Binder variants against pyridoxamine 5'-phosphate oxidase

The target is a bacterial pyridoxamine 5'-phosphate oxidase: MIKDKHMPALQGMFPSWITSCSSDGEPNTTVISQIWYVDENHVALSFQFFNKTKKNISENPYAYATISDPSTLKQYNLELKFDHEETEGELFDEMDMKLQAIASMTGMTGIFKLRAADVYKVISISE

The starting design is a minibinder of 65 residues: SYREEIKDLLKEMIEEAKKYGNKKVVKALKQLLDIFENDQDGYGEYLIAFFYVFRDKVYEILENQ

The predicted pose of the binder on its target:
């Protein structure tokens, strides 16, 4: 599903956004920092602070994200399905390390803590 | 608040991109600001740190055009 051409948008610094819906069909769109590559068919998000989005996903696991290549500004639309949450392990540790690197670059070392890695299955990618 | 700080940062970046005449970057930043202004979720300190790094990358792009 995820191919080499998508990778700059998953490793770039252009903010992404995710749209979720409640069970009653009420949409919510929120800005997130990054969507992290996990494997060909999965991505992870680190946005456990988003109360409305988290509630919507608990009711309806489908979400839609827009990612942008920071060099070309090309956008891709991902149809996602929430799969599971990880609070420890190799993926969690790698994501936490990358978060701490951003914190270090901005003089904010030691004030951020990753709460969870939220893993989503990639259902489709369009332009 | 962090929300207002991010909005102010995006507005500043839009004006900088206009000075460079980069319409593609201006359009992308305006889209992001519009989405952000309608966003109802909460934000932590990490998002503002990420946006600071994002700004530096955008300014690098503008300077190298």

All structures and binding effects here are predictions, not measurements, and may be mistaken.

Does mutating the binder's Leu47 to Met improve predicted binding? No, it is roughly neutral. Met keeps Leu's contact with target Ser33 and adds Ile32, to no evident benefit. The template, meaning the best design so far, remains the starting design.

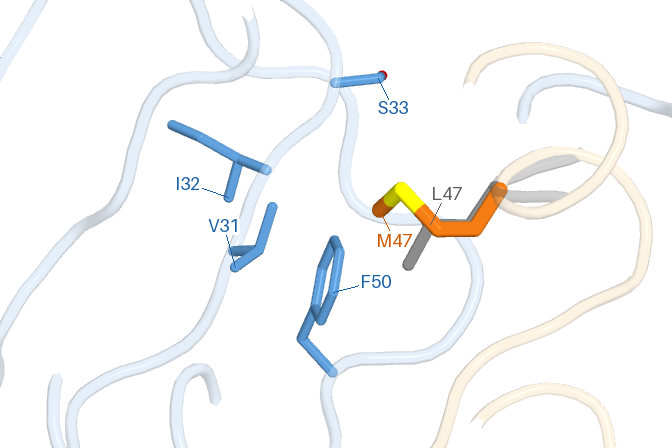
Leu47 to Met, with the old side chain gray, the new one orange, and target Val31, Ile32, Ser33 and Phe50 blue. Here and below, any dashes link polar atoms that lie close in one sampled model; some don't hold up in repeat predictions, and the text doesn't count them.

With Tyr43 to Phe, is the binder predicted to become less sticky? No, about equally sticky. This loop Tyr has no steady target contact, and Phe only grazes target Phe49, so the hydroxyl seems dispensable. The template keeps Tyr.

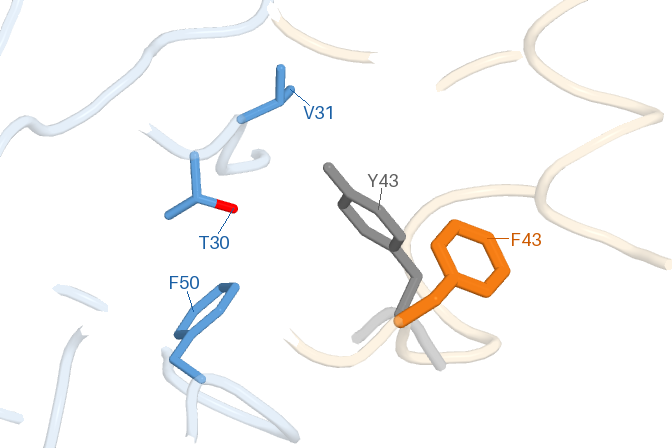
Tyr43 to Phe, with target Thr30, Val31 and Phe50.

Does Phe50 to Asp help or harm modelled binding? It harms it. From the binder's third helix, Phe50 rests against target Met13, Pro15, Ser33 and Gln34. The Asp variant cannot be placed reliably, plausibly because a small, charged group replaces a broad nonpolar ring.

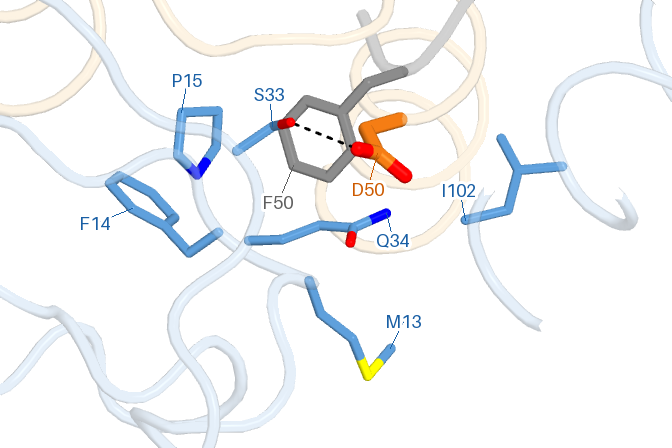
Phe50 to Asp, with target Met13, Pro15, Ser33 and Gln34.

If we introduce Tyr46 to Phe, does predicted binding go down? No, it holds steady. Both rings reach from the third helix to target Ser33, Leu99, Ile102 and Phe112, suggesting that this largely nonpolar patch has little use for the hydroxyl. The template is unchanged.

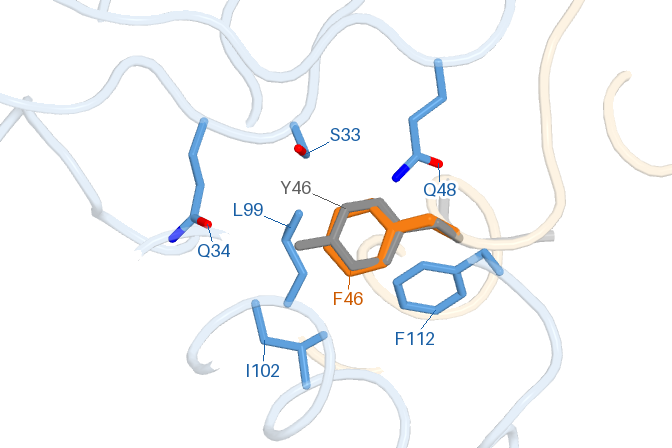
Tyr46 to Phe, with target Ser33, Leu99, Ile102 and Phe112.

Does Phe50 to Thr improve computed binding? No, it makes it worse, and no dependable complex emerges. Thr is uncharged but probably too short to replace the ring against target Met13 and Pro15, so charge alone is unlikely to explain the Asp result.

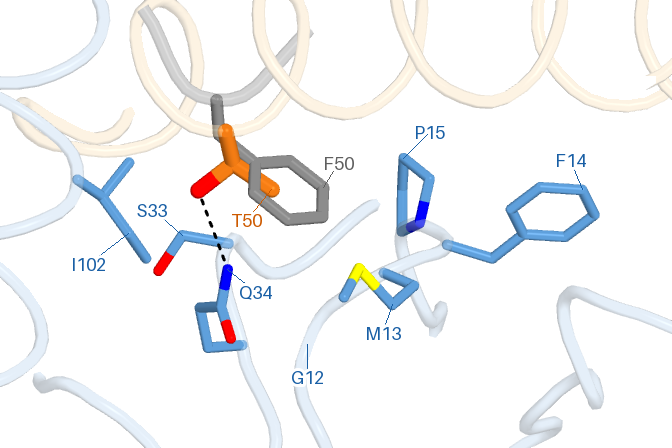
Phe50 to Thr, with target Met13, Pro15, Ser33 and Gln34.

With Asp39 to Leu, is the binder expected to lose some grip? Yes, its predicted hold weakens, and its placement becomes uncertain. This loop Asp hydrogen-bonds to target Thr30 and the backbone of Val31. Leu's side chain can make neither bond, which may explain the loss.

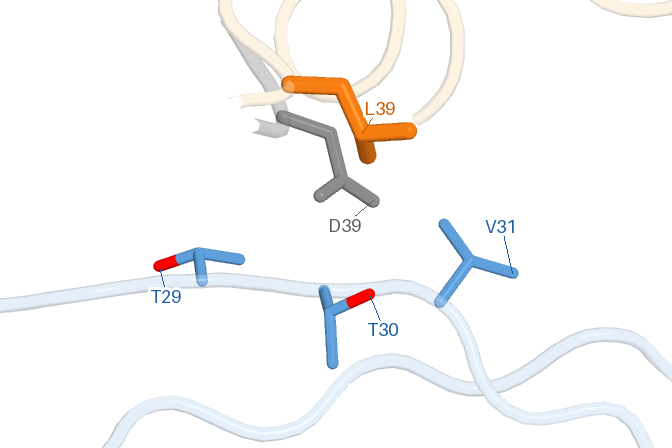
Asp39 to Leu, with target Thr29, Thr30 and Val31.

Is Phe54 to Tyr a help or a hindrance to predicted binding? A hindrance. In the third helix, Phe54 lies against target Phe14 and Pro15. An added hydroxyl may be costly to bury on that nonpolar surface, though the variant gives no trustworthy structure to check.

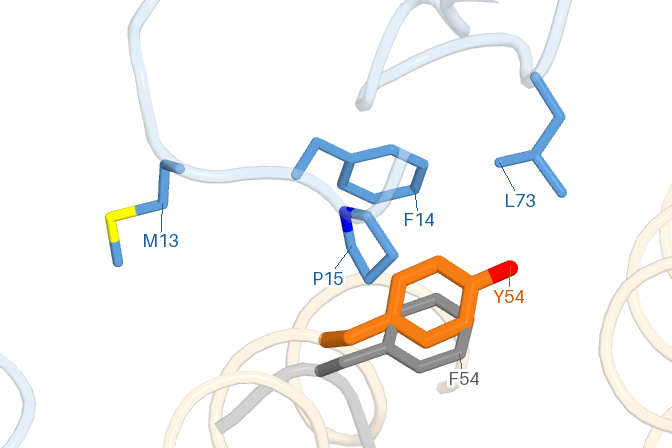
Phe54 to Tyr, with target Met13, Phe14, Pro15 and Leu73.

If we change Ala49 to Gln, does modelled binding drop? Yes, it drops. Ala's methyl group sits on the third helix against target Thr106 and Phe112. With Gln the binder finds no clear position, perhaps because the longer, polar side chain lacks room.

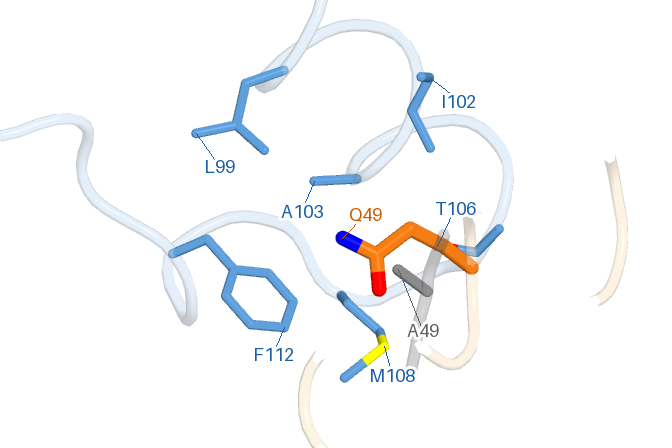
Ala49 to Gln, with target Ile102, Thr106 and Phe112.

Do Leu32 to Ile, Glu45 to Trp and Phe50 to Gln together improve predicted binding? No, they worsen it and leave the complex uncertain. In the template, Leu32 meets target Pro15, Trp17 and Val31, while Glu45 meets target Ile111 and Phe112. Losing the binder's Phe50 ring could be enough, but the effects cannot be separated.

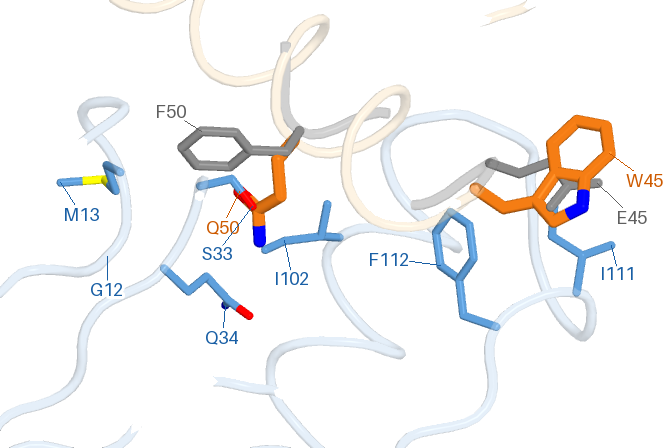
Phe50 to Gln and Glu45 to Trp, with target Met13, Ser33, Ile111 and Phe112.

With Phe50 to Met, is the binder predicted to be less sticky? Yes, less sticky, and its contacts cannot be assigned with confidence. Even a sizeable hydrophobic side chain falls short, which suggests that the site around target Pro15 and Ser33 prefers a flat, rigid ring.

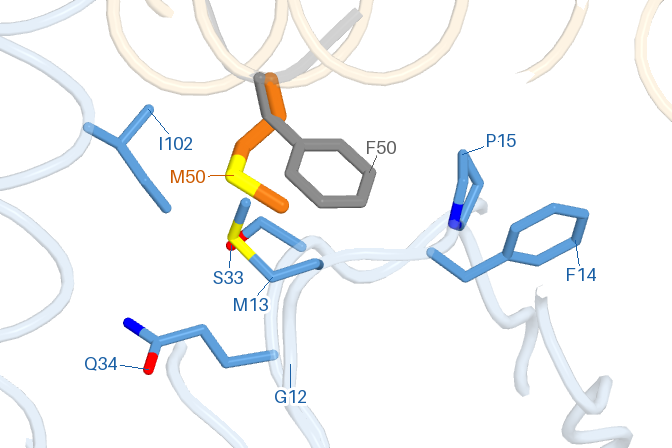
Phe50 to Met, with target Met13, Pro15, Ser33 and Gln34.

Does Ile35 to Phe help or harm computed binding? It harms it. Ile35, in the binder's second helix, leans on target Trp17. Aromatic rings can pair well, but this variant has no reliable placement, so Phe may be too bulky here.

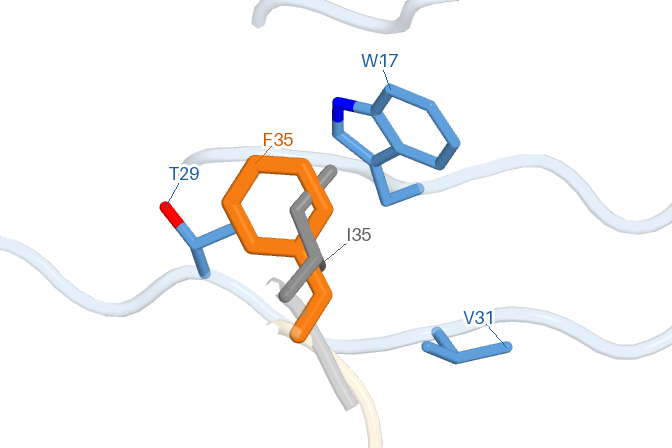
Ile35 to Phe, with target Trp17, Thr29 and Val31.

If we combine Lys24 to His, Gln40 to His and Tyr46 to Ile, does predicted binding fall? Yes, it falls. In the template, Lys24 touches target Leu73 and hydrogen-bonds to the backbone of target Thr72, Gln40 brushes target Asn28, and Tyr46 covers the patch around target Leu99. The new contacts are uncertain, and no single mutation can be blamed.

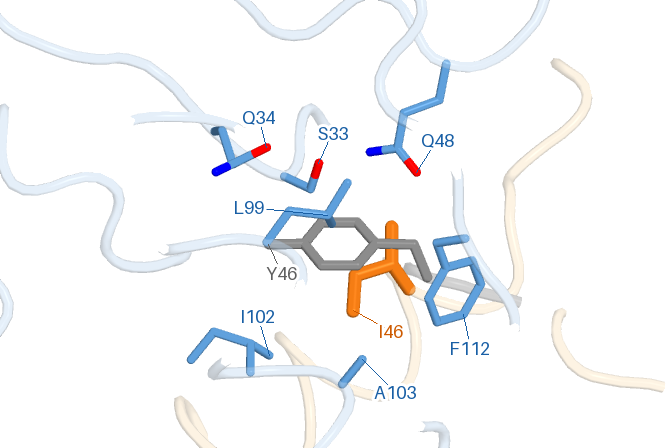
Tyr46 to Ile, with target Ser33, Leu99, Ile102 and Phe112.

Does Phe51 to Val strengthen modelled binding? No, it weakens it. The ring extends from the third helix to target Pro15 and Val31. The smaller Val probably cannot span that distance, although the resulting structure is too doubtful to show this.

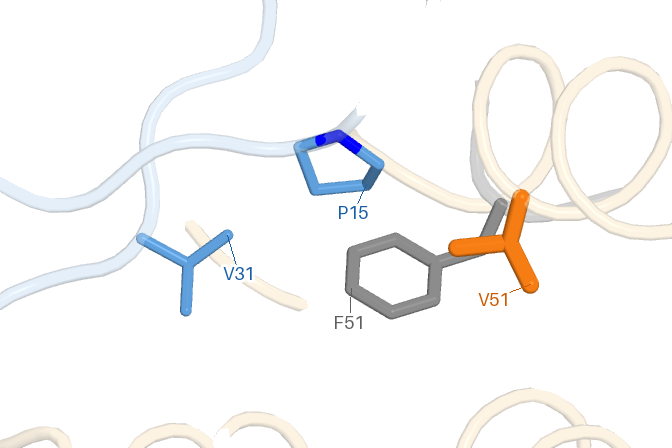
Phe51 to Val, with target Pro15 and Val31.

With Tyr46 to Pro, does the binder's predicted grip loosen? No, it stays about the same. Pro keeps target Leu99 and Phe112, loses Ser33 and Ile102, and gains Gln48, while binder Ala49 loses its contacts. Proline often disrupts helices but may be tolerated this near the start of one. The template is still the starting design.

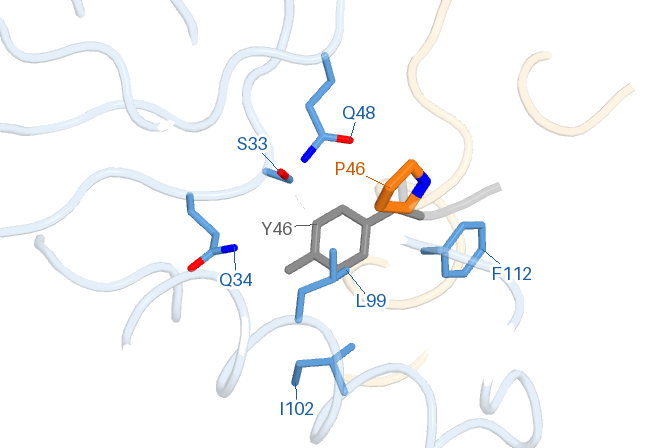
Tyr46 to Pro, with target Gln48, Leu99, Ile102 and Phe112.

Do Phe50 to His, Phe51 to Met and Phe54 to Ile help or harm predicted binding? Together they harm it, leaving no convincing complex. All three original rings touch target Pro15, so the variant probably dismantles a hydrophobic cluster, though each mutation's share is unknown.

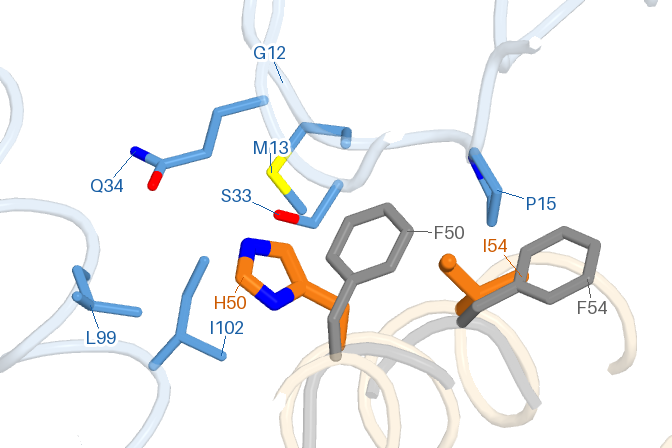
Phe50 to His and Phe54 to Ile, with target Met13, Pro15, Ser33 and Gln34.

If we introduce Val25 to Met, does computed binding go down? No, it rises greatly. Val, in the second helix, only skims target Leu73, whereas the longer, flexible Met settles against it. Better hydrophobic contact is the likely reason, even though binder Tyr46 loses touch with target Ser33. This variant becomes the template.

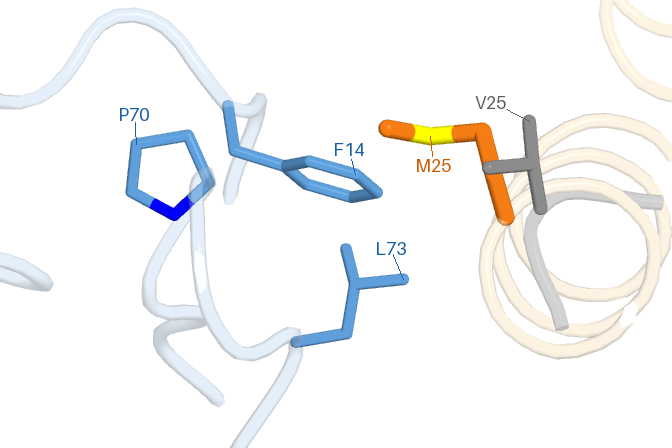
Val25 to Met, with target Phe14, Pro70 and Leu73.

Does Gly44 to Thr improve predicted binding? No, it makes little difference. This loop Gly has no lasting target contact, and Thr only brushes target Phe50. Binder Tyr46 regains target Ser33 without apparent benefit, and the template keeps Gly.

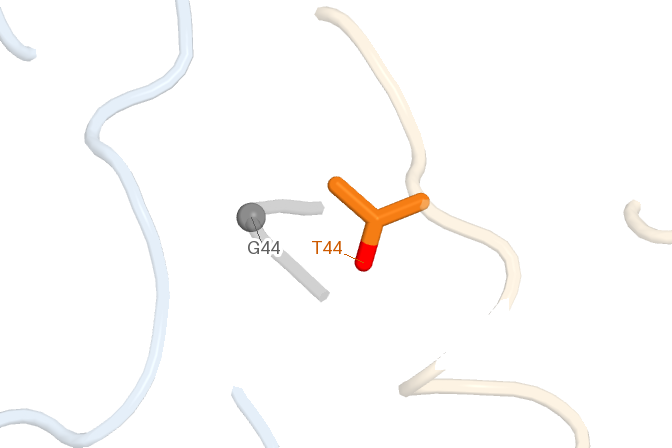
Gly44 to Thr, with the old binder laid onto the new pose and no target residue close enough to draw.

With Ala28 to Leu, is the binder predicted to become less sticky? No, it becomes stickier. From the second helix, Ala touches only target Phe14, while Leu also reaches Trp17 and Ser68, probably filling space beside the two aromatic rings. Binder Met25 gains contact with target Phe14, although binder Asp39 loses its bond to the backbone of target Val31. Leu28 joins Met25 in the template.

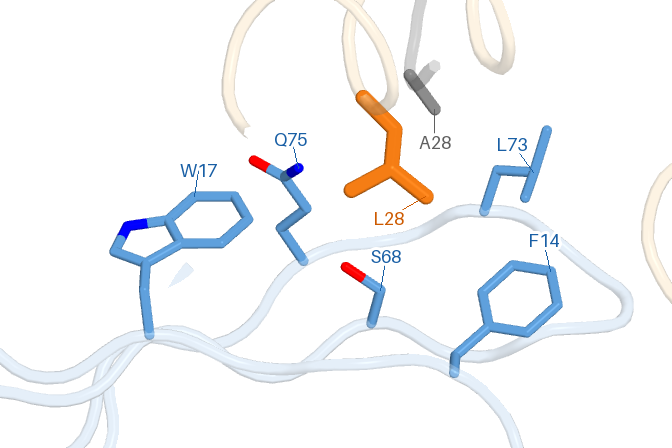
Ala28 to Leu, with target Phe14, Trp17 and Ser68.

Do Phe36 to Val, Gly42 to Asp and Lys57 to Leu help or harm modelled binding? Together they help. Val36 retains only a trace of Phe's contact with target Val31, and Asp42 in the loop, like Gly, hardly reaches target Phe49. In the third helix, Lys57 only grazes target Phe14, whereas Leu lies against both Met13 and Phe14. Binder Asp39 and Gln40 gain hydrogen bonds to target Asn28 and the Pro27 backbone, respectively, while binder Tyr43 loses one to target Thr30. Leu's nonpolar contact plausibly contributes, but no variant isolates it. All three mutations are kept.

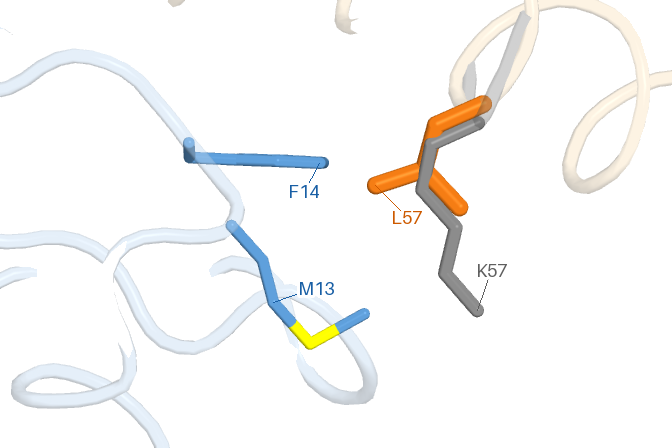
Lys57 to Leu, with target Met13 and Phe14.

The best design overall combines Val25 to Met, Ala28 to Leu, Phe36 to Val, Gly42 to Asp and Lys57 to Leu. It is predicted to bind far better than the start, with a confidently modelled interface.

Its sequence is: SYREEIKDLLKEMIEEAKKYGNKKMVKLLKQLLDIVENDQDDYGEYLIAFFYVFRDLVYEILENQ

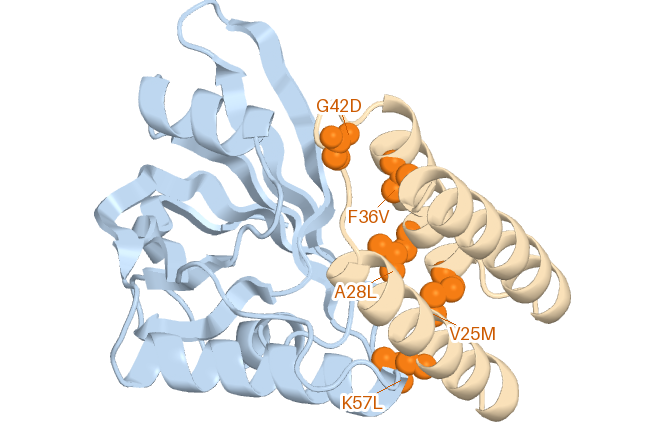
The whole final complex, with the target pale blue, the binder pale orange and side chains that differ from the start as orange spheres.

The predictions favor a binder that covers target Met13, Phe14, Pro15, Trp17 and Leu73 with well-fitted nonpolar side chains. On the binder's second helix, that means the longer reach of Met25 and Leu28, alongside Leu32 and Ile35. On the third, it means Phe at 50, 51 and 54 and a small Ala at 49, with Leu57 supported only in combination with Val36 and Asp42. The connecting loop supplies polar contacts, with binder Asp39 and Asp41 hydrogen-bonding to the target around Asn28, Thr30 and Thr53.

Binder positions 43, 44, 46 and 47 tolerate the single mutations tried, without gain. The predictions argue against replacing the three central Phe rings, even with Tyr at 54, adding bulk at 35 or 49, or trading Asp39 for a nonpolar side chain.